The starting design, an 89-residue helical minibinder, lay with its second helix across the strands and loops of its target, a phosphopeptide-binding protein from Actinomycetota. Every structure and outcome described here was computed, with designs judged at their predicted interface, and none was measured.

Target sequence: MNMENTGAIPAVSSDTSPLPAIEDGHLEGLEKGSAALLVRSGPQRNQRFILTGPKITLGRSDDSNIVLDDVTVSRSHALIVKDSSSWTIKDSGSLNGIYVNFIRIEDAKLSAGDDVQIGKYRFTFLLPEQKI

Starting design: PSLAERLRAEAARLEGEFRRLAERFRRLLRSRGLDPEDDVDYLRAAMAVEWIREKAPQGFSEEIVARLREVLEAVREEFRAKERELEAR

Structure prediction before any mutation:
């Protein structure tokens, strides 16, 4: 059941799973100062790429830090940069662009839970759980 | 209905619009011997459906719903552009 297909506005979704990036084992083992990209769609679904940077390259090239071996990904597609505790993703001149929360960007700050599309890959950006 | 209920209903409606648009992309691309899984405009529409479903338990803000409407219009324009491009061949 989804909200549109039932013809009525559901009070409760049948999919009760929370966004995994925020609550559960997807944050397990993620050290302070690191971040991750969790593959939600595309090849390697459910795999987690740990970002320990300060600079992490993503692309189809075997020389990339994160190799996304698919024709929809440019050889040098994206760069993720850590500055202090802030993370930024930048387009490295890709053919197909980068979409953050479904908006085409050249350069964008990443927040926990952000959706990132690179070619046929869709990721959730993860940060370690904040402790006070 | 509460604001949260209205936003959830609007997100469900937008999910349907994205799903129909993705189906139109897929049909158009396949009719021309192209693989939809290699087309980022199709993928963007299909991924919006997945994302809306993932977010439904948490609910939607007015800002997110407004953003989805903007994305839907952008992807619709991409569909029209692709349709024109493929018809010219």
């Amino acid at each position: 059941m989804n909200m549109e297909n039932t013809g009525a506005i559901p009070a409760v979704s049948s999919d009760t799973s929370p966004l995994p990036a925020i609550e559960d084992g997807h944050l397990e083992g993620l050290e302070k100062g690191s971040a991750a990209l969790l593959v939600r769609s595309g090849p390697q679904r459910n795999q987690r790429f740990i970002l320990t940077g300060p600079k992490i390259t993503l692309g189809r090239s075997d020389d990339s830090n994160i190799v996304l071996d698919d024709v929809t990904v440019s050889r040098s597609h994206a760069l993720i940069v850590k500055d202090s505790s802030s993370w930024t993703i930048k387009d490295s001149g890709s053919l197909n662009g980068i979409y953050v929360n479904f908006i085409r960007i050249e350069d964008a700050k990443l927040s926990a839970g952000d959706d990132v599309q690179i070619g046929k890959y869709r990721f959730t950006f993860l940060l370690p759980e904040q402790k006070i | 209905p509460s604001l949260a209920e209205r936003l959830r209903a609007e997100a469900a409606r937008l999910e349907g619009e994205f799903r129909r648009l993705a189906e139109r992309f897929r049909r158009l691309l396949r009719s021309r011997g192209l693989d939809p899984e290699d087309d980022v405009d199709y993928l963007r529409a299909a991924m919006a459906v997945e994302w809306i479903r993932e977010k439904a338990p948490q609910g939607f803000s007015e800002e997110i719903v407004a953003r989805l409407r903007e994305v839907l219009e952008a992807v619709r324009e991409e569909f029209r552009a692709k349709e024109r491009e493929l018809e010219a061949r």

At the middle of the binder's second helix, Met47 rested on the target's Gln117, Lys120 and Arg122, while Ala48 and Trp51 met the target's Phe102. Binder Arg44 lay against target Tyr99 and hydrogen-bonded to the Phe102 backbone. Further along, binder Glu50 and Glu54 paired with target Arg122, the former also reaching Ser41 and the latter Arg40. At the other end, binder Val40 touched target Asn96, and Leu43 and the loop residues Glu37 and Asp38 gathered around target Lys120. The third helix placed Arg67 on target Ile103 and Val71 on Phe102. This design was the first baseline, the best so far, on which each round's binder edits were made.

Round 1 combined Ala12Gly, Arg19Ala, Val40Ala and Met47Val, for a large predicted loss. No reliable pose emerged. The shorter side chains at 40 and 47 may have withdrawn packing from the target's Asn96 and from its Gln117, Lys120 and Arg122. Glycine could also have loosened the first helix, so the blame could not be assigned.

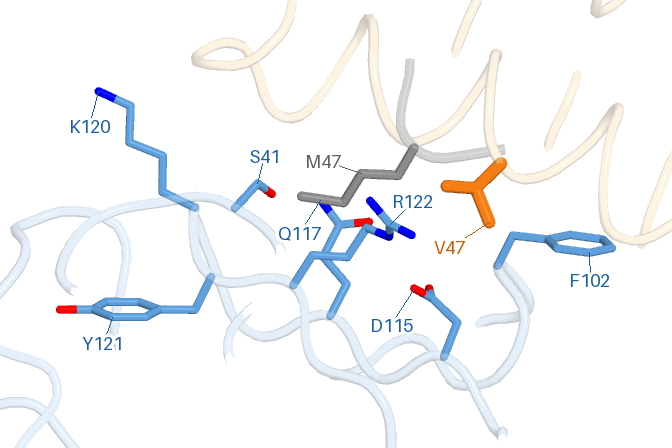
Met47Val near target Gln117, Lys120 and Arg122, with the old side chain gray, the new one orange and target residues blue. Here and below, any dashes link polar atoms that lie close in one sampled model; the text goes by what most predictions agree on, which may be fewer bonds.

In round 2, Asp38Gly, Arg44Ala, Ala48Lys and Glu50Gln were predicted to be very harmful, leaving the binder without a dependable placement. The set removed the charges that had paired with target Lys120 and Arg122, along with the arginine that had bonded to the Phe102 backbone. It also put a long, charged residue where alanine had met that phenylalanine.

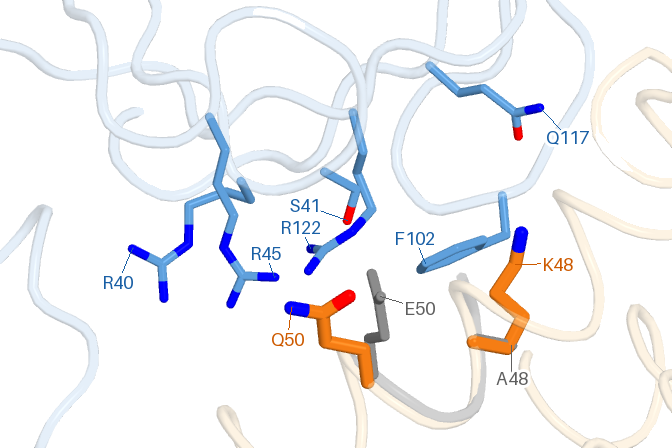
Glu50Gln and Ala48Lys, laid onto the earlier pose, near target Ser41, Phe102 and Arg122.

With Gly16Arg, Lys55Leu, Gln58Phe and Val71Ile in round 3, the modelled interaction got weaker. Positions 16 and 55 stayed clear of the target, Phe58 found target Pro10, and Ile71 met Phe102 as valine had. The binder shifted, bringing its Met47 onto Phe102 but parting its Trp51 from target Asp115. Added hydrophobic contact did not make a better design here.

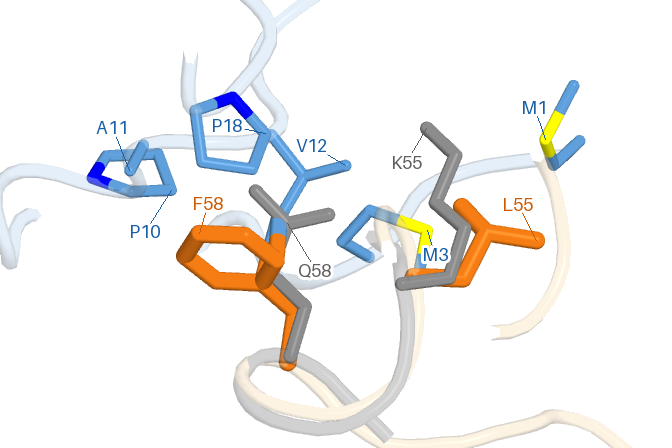
Gln58Phe and Lys55Leu near target Pro10, Val12 and Pro18, with the old binder laid onto the new pose.

Round 4 brought Gly16Tyr, Met47His, Trp51Pro and Ala56Phe, and predicted binding was sharply reduced. The complex could not be modelled with confidence. Proline was a plausible culprit, since it interrupts helical hydrogen bonding and replaced the ring that had covered target Phe102 and Asp115. The central methionine, however, was lost at the same time.

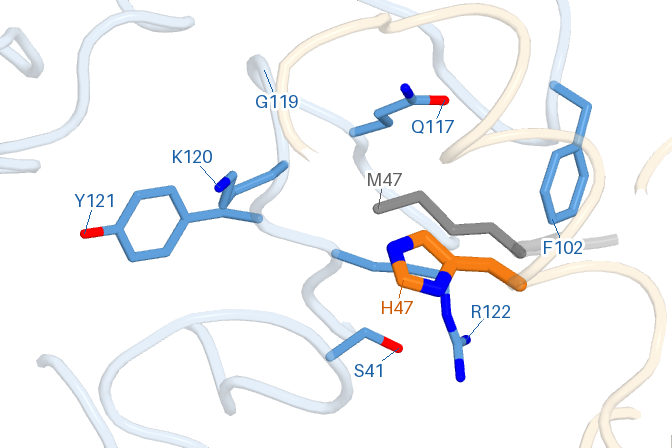
Met47His, laid onto the earlier pose, among target Gln117, Lys120 and Arg122.

Glu5Leu and Lys55Glu gave a large predicted loss in round 5. Neither position held a lasting contact with the target before or after, although the pose moved. The contacts did not explain this result.

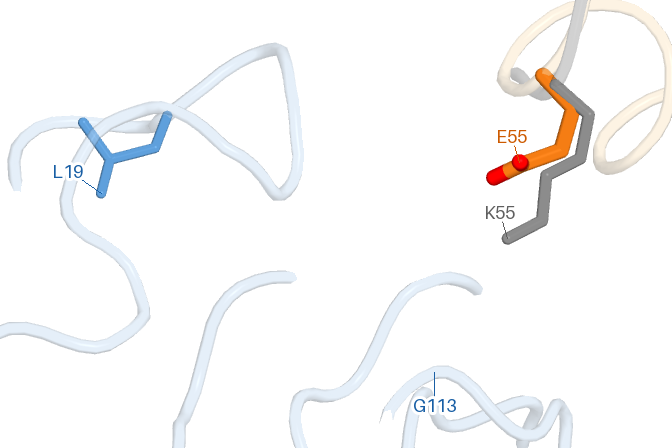
Lys55Glu with target Leu19 and Gly113.

Round 6 paired Leu43Tyr with Gln58Ser, and the modelled interaction became much weaker. Tyr43 kept leucine's packing on target Lys120 and added a hydrogen bond to it, while position 58 remained out of contact. In the shifted pose, the salt bridge to Lys120 passed from binder Asp38 to Glu37, and Met47 reached target Tyr121. The larger ring may have forced a less favorable fit around the lysine.

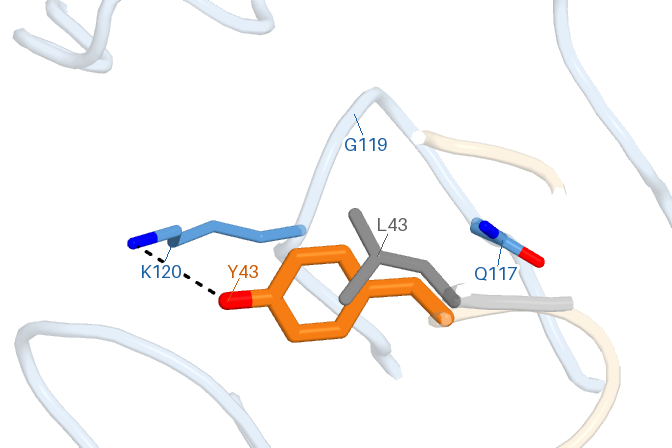
Leu43Tyr beside target Gln117, Gly119 and Lys120.

Round 7 made Arg19Lys and Arg30Glu, and predicted binding improved. Both positions lay on the first helix, and neither their old nor their new residues steadily touched the target. The pose shifted and the binder's net charge became more negative, but no direct contact accounted for the gain. Both edits entered the baseline.

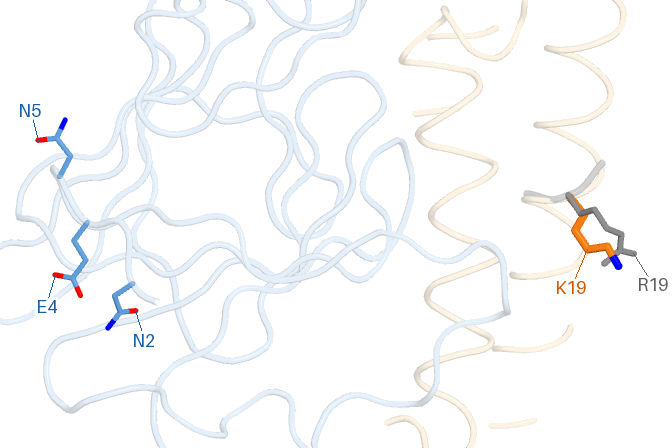
Arg19Lys with target Asn2, Glu4 and Asn5.

Asp41Glu and Arg67Trp, in round 8, were predicted to be harmful. Asp41 had only grazed target Tyr99, and glutamate lost even that. On the third helix, Trp67 turned arginine's faint contact with target Asn101 and Ile103 into packing, with a hydrogen bond to the Asn101 backbone. These local additions came with a shift of the binder, which may have cost more than they supplied.

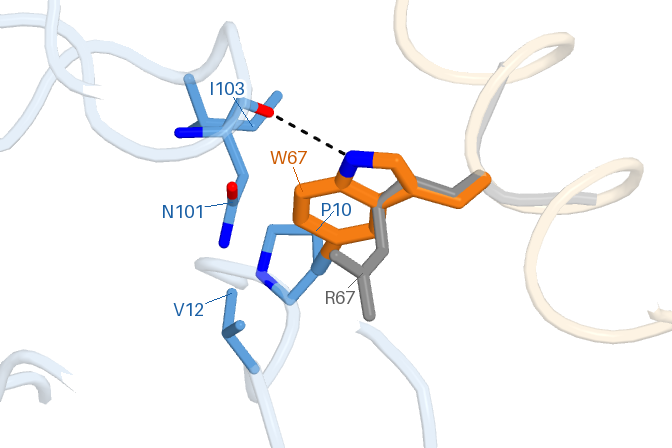
Arg67Trp near target Asn101 and Ile103, with the old binder laid onto the new pose.

In round 9, Arg44Gln and Ala48Lys greatly reduced predicted binding, and no convincing pose remained. Arg44 had stretched across target Tyr99 and Phe102 and bonded to the latter's backbone, a reach that glutamine might not match. Lysine at 48 may also have crowded the Phe102 ring. As in round 2, the two positions changed together and could not be judged apart.

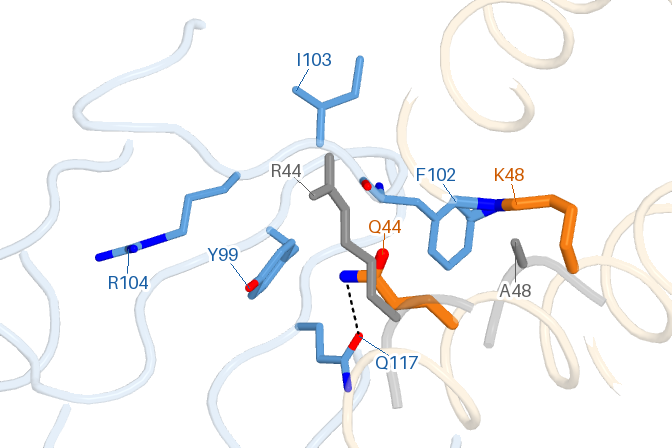
Arg44Gln and Ala48Lys near target Tyr99, Phe102 and Arg104.

Round 10 tested Val40Tyr alone, with a large predicted loss. At the start of the second helix, valine had fitted against target Asn96 and Gly119. Tyrosine kept both and added Tyr99, but the binder moved and its Asp38 lost the salt bridge to target Lys120. The site probably lacked room for so large a ring in the original pose.

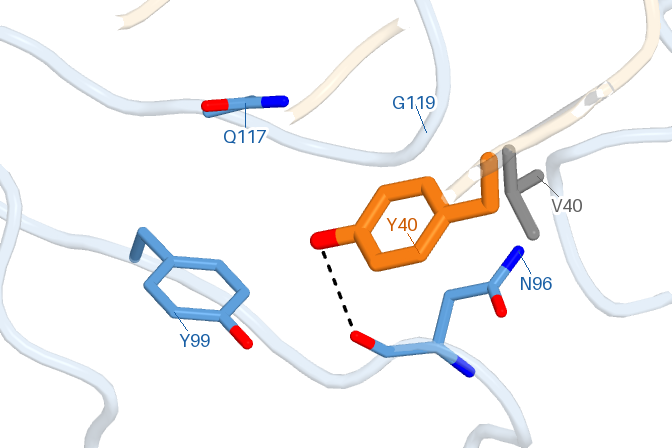
Val40Tyr near target Asn96, Tyr99 and Gly119, with the old binder laid onto the new pose.

Met47Phe, the sole edit of round 11, made the modelled interaction stronger. Phenylalanine retained methionine's contacts with target Gln117, Lys120 and Arg122 and extended them to Ser41 and Tyr121. Long polar side chains have hydrocarbon stems that can lie against a flat ring, and the ring probably filled this patch more completely than the slender methionine. Phe47 was carried forward.

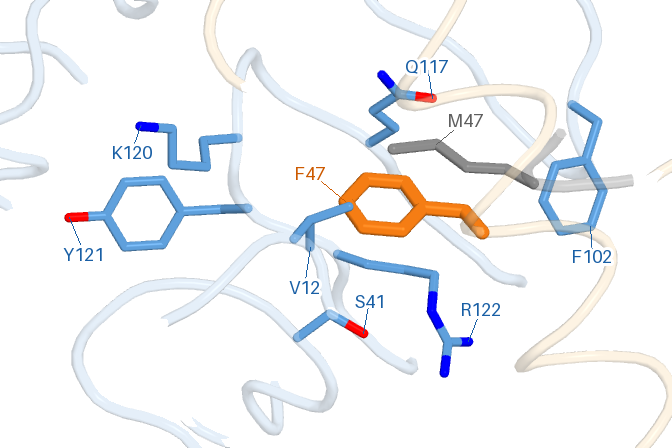
Met47Phe among target Ser41, Gln117, Lys120, Tyr121 and Arg122.

Round 12 introduced Phe18Met, Glu37Ala, Glu50Tyr and Arg67Phe, which were predicted to be very harmful. The binder's position became uncertain. Glu50 had hydrogen-bonded to target Ser41 and formed a salt bridge with Arg122, and neutral tyrosine could not replace that charge. It was a reasonable suspect, though the set also altered the first helix, a marginal loop contact and the contact with target Ile103.

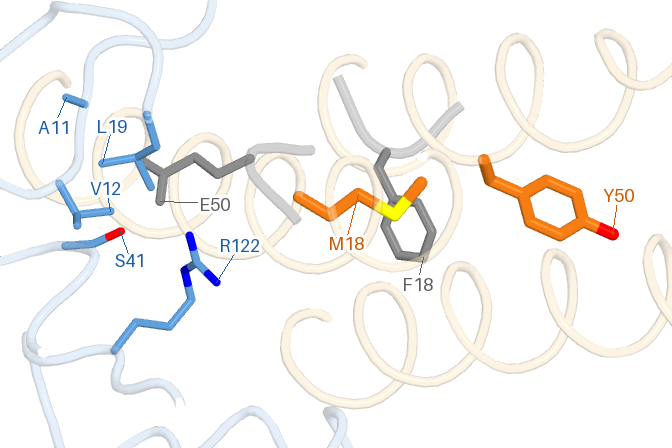
Glu50Tyr and Phe18Met, laid onto the earlier pose, with target Val12, Ser41 and Arg122.

After Lys19Arg, Glu37Gln, Trp51Arg and Glu54Lys in round 13, predicted binding fell steeply, with no trustworthy pose. Glu54 had touched target Leu19 and paired with Arg40 and Arg122, so lysine would have faced charges like its own. Arginine at 51 added another positive charge and removed the aromatic partner of target Phe102. Repulsion and lost packing may both have contributed.

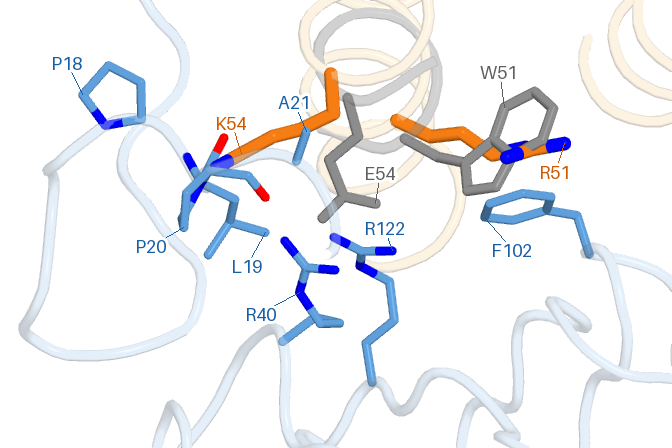
Trp51Arg and Glu54Lys, laid onto the earlier pose, near target Arg40, Phe102 and Arg122.

Round 14 joined Tyr42Arg, Arg44Tyr, Glu54Tyr and Arg67Glu, for a heavy predicted loss. The model offered no settled arrangement. Tyr42 had made no regular target contact, but the other edits replaced the side chains that had held the target's Phe102 backbone, its Arg40 and Arg122, and its Ile103. No single cause could be separated out.

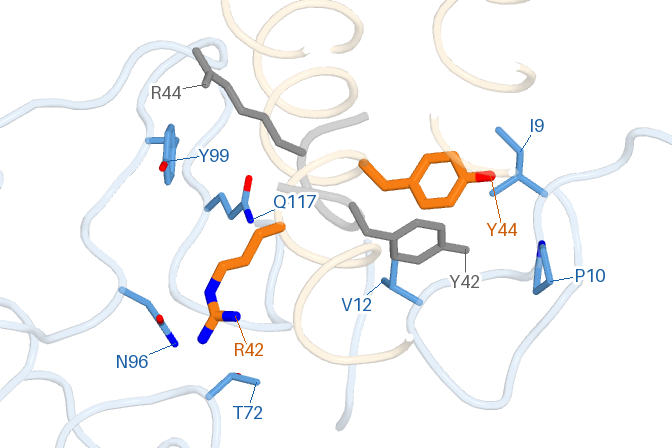
Arg44Tyr and Tyr42Arg, laid onto the earlier pose, with target Thr72, Asn96 and Tyr99.

Phe47Thr and Gln58Met left the modelled interaction far weaker in round 15. Threonine hydrogen-bonded to target Gln117 and still touched Arg122, but gave up Ser41, Lys120 and Tyr121. Position 58 lost a glancing contact with target Ala21, and the pose shifted, bringing binder Asp38 against target Val71. A small polar residue seemed a poor substitute for the ring's broad coverage.

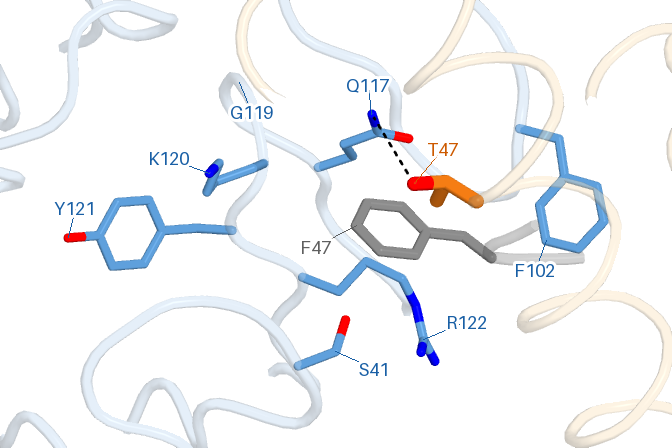
Phe47Thr among target Ser41, Gln117, Lys120, Tyr121 and Arg122.

In round 16, Glu23Ser left predicted binding essentially unchanged. Neither residue at this first-helix position engaged the target consistently, which fitted the neutral outcome. The baseline kept its glutamate.

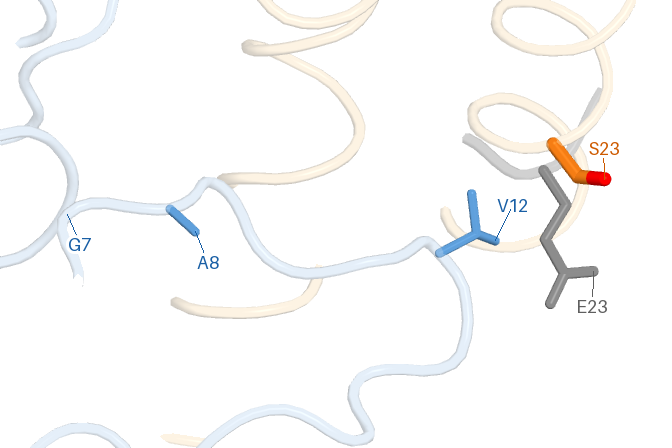
Glu23Ser with target Gly7, Ala8 and Val12.

Round 17 made Lys19Thr, Leu43Tyr, Phe47Glu and Arg67His, and predicted binding was greatly reduced. Glu47 bonded to target Ser41 and Arg122, but binder Glu50 lost those same partners, and the ring's packing was gone. The new acid apparently just displaced an existing one. Tyr43 again hydrogen-bonded to target Lys120 while binder Asp38 lost its salt bridge, and His67 moved from target Ile103 to Asn101.

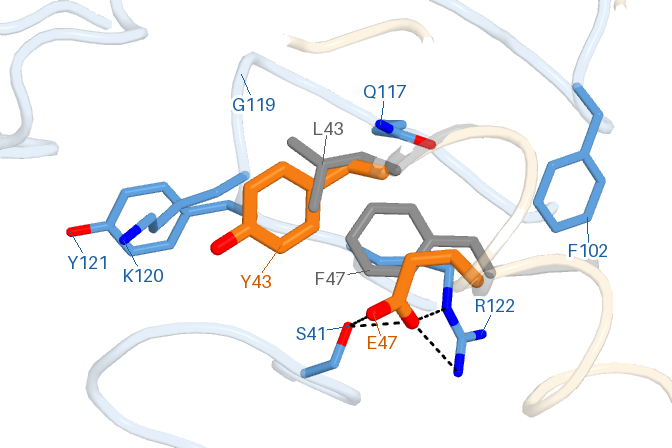
Phe47Glu and Leu43Tyr near target Ser41, Lys120 and Arg122.

Arg32Tyr, Asp38Glu, Ala48Val and Ile64Asp produced a predicted gain in round 18. Asp38 had touched target Thr72 and paired with Lys120, but sat near the like charge of Asp70. Glu38 packed on target Val71 and Thr72, with neither the salt bridge nor that unfavorable neighbor. Val48 offered target Phe102 a somewhat larger nonpolar partner, while positions 32 and 64 stayed off the interface. Binder Glu70 took over from Arg67 on target Ile103, and Trp51 left target Asp115. Less repulsion or snugger packing may have helped, but no edit was isolated. All four joined the baseline.

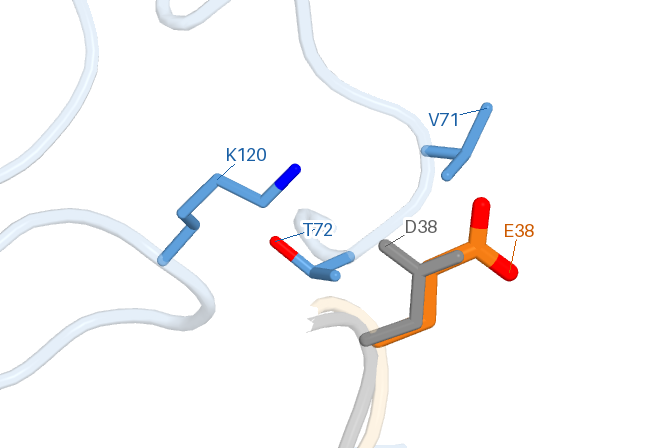
Asp38Glu near target Val71, Thr72 and Lys120.

Round 19 tried Phe47Leu with Val48Tyr, and the modelled interaction weakened markedly. Leucine kept only target Gln117 and Arg122. Tyr48 packed on target Phe102 and bonded to its backbone, but binder Arg44 lost its own bond there. As the pose shifted, binder Arg67 regained target Ile103, while Glu38 left Thr72 and Val40 lost its backbone hydrogen bond to Gln117. Too little bulk at 47 and too much at 48 could each have contributed.

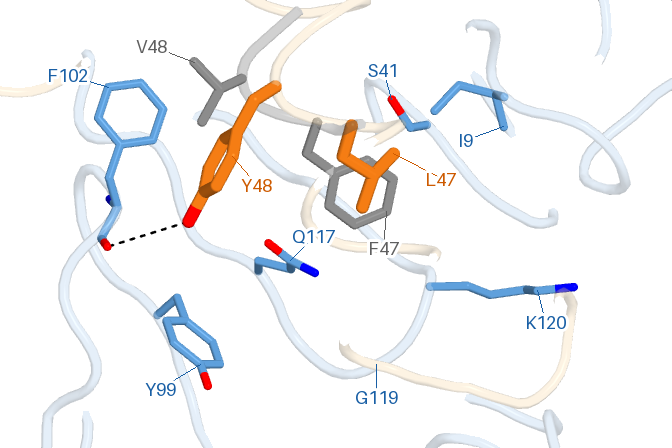
Phe47Leu and Val48Tyr near target Phe102, Gln117 and Lys120.

The best design overall came from round 18 and carried Arg19Lys, Arg30Glu, Arg32Tyr, Asp38Glu, Met47Phe, Ala48Val and Ile64Asp. Its predicted binding was far better than the start's, and its interface was modelled with confidence.

Final design: PSLAERLRAEAARLEGEFKRLAERFRRLLESYGLDPEEDVDYLRAAFVVEWIREKAPQGFSEEDVARLREVLEAVREEFRAKERELEAR

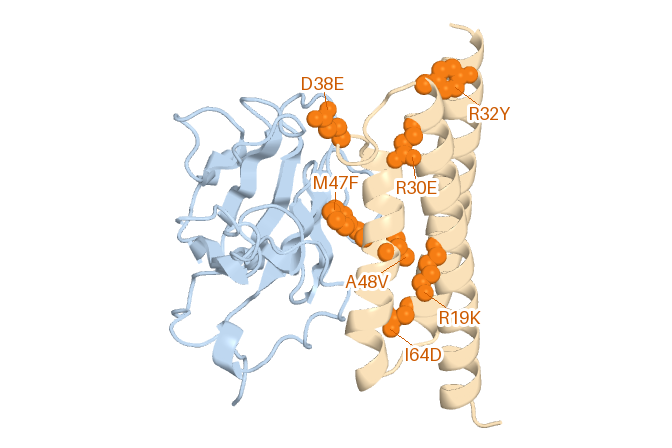
The whole final complex, with the target pale blue, the binder pale orange and side chains that differ from the start as orange spheres.

For this target, the predictions favored a helix centered on phenylalanine at binder position 47, covering target Ser41, Gln117 and Lys120 to Arg122. That was the one gain traced to a single edit. Around target Phe102 they favored a small nonpolar residue at binder 48, tryptophan at 51 and valine at 71, with Arg44 reaching the target's backbone. Acids at binder 50 and 54 suited target Arg122 and Arg40. Compact aliphatic residues at 40 and 43 suited target Asn96 and Lys120, and glutamate at 38 lay well against target Val71 and Thr72. Most of these preferences rested on grouped edits and were therefore less certain.

The predictions disfavored tyrosine at binder 40 and, in combination with other edits, tyrosine at 43, lysine or tyrosine at 48, smaller or polar residues at 47, proline in the contact helix, and positive charge facing the target's arginines. New hydrogen bonds repeatedly accompanied predicted losses when existing contacts were displaced, so the designs that fared best extended the central packing while keeping Arg44, Glu50 and Glu54 on their target partners.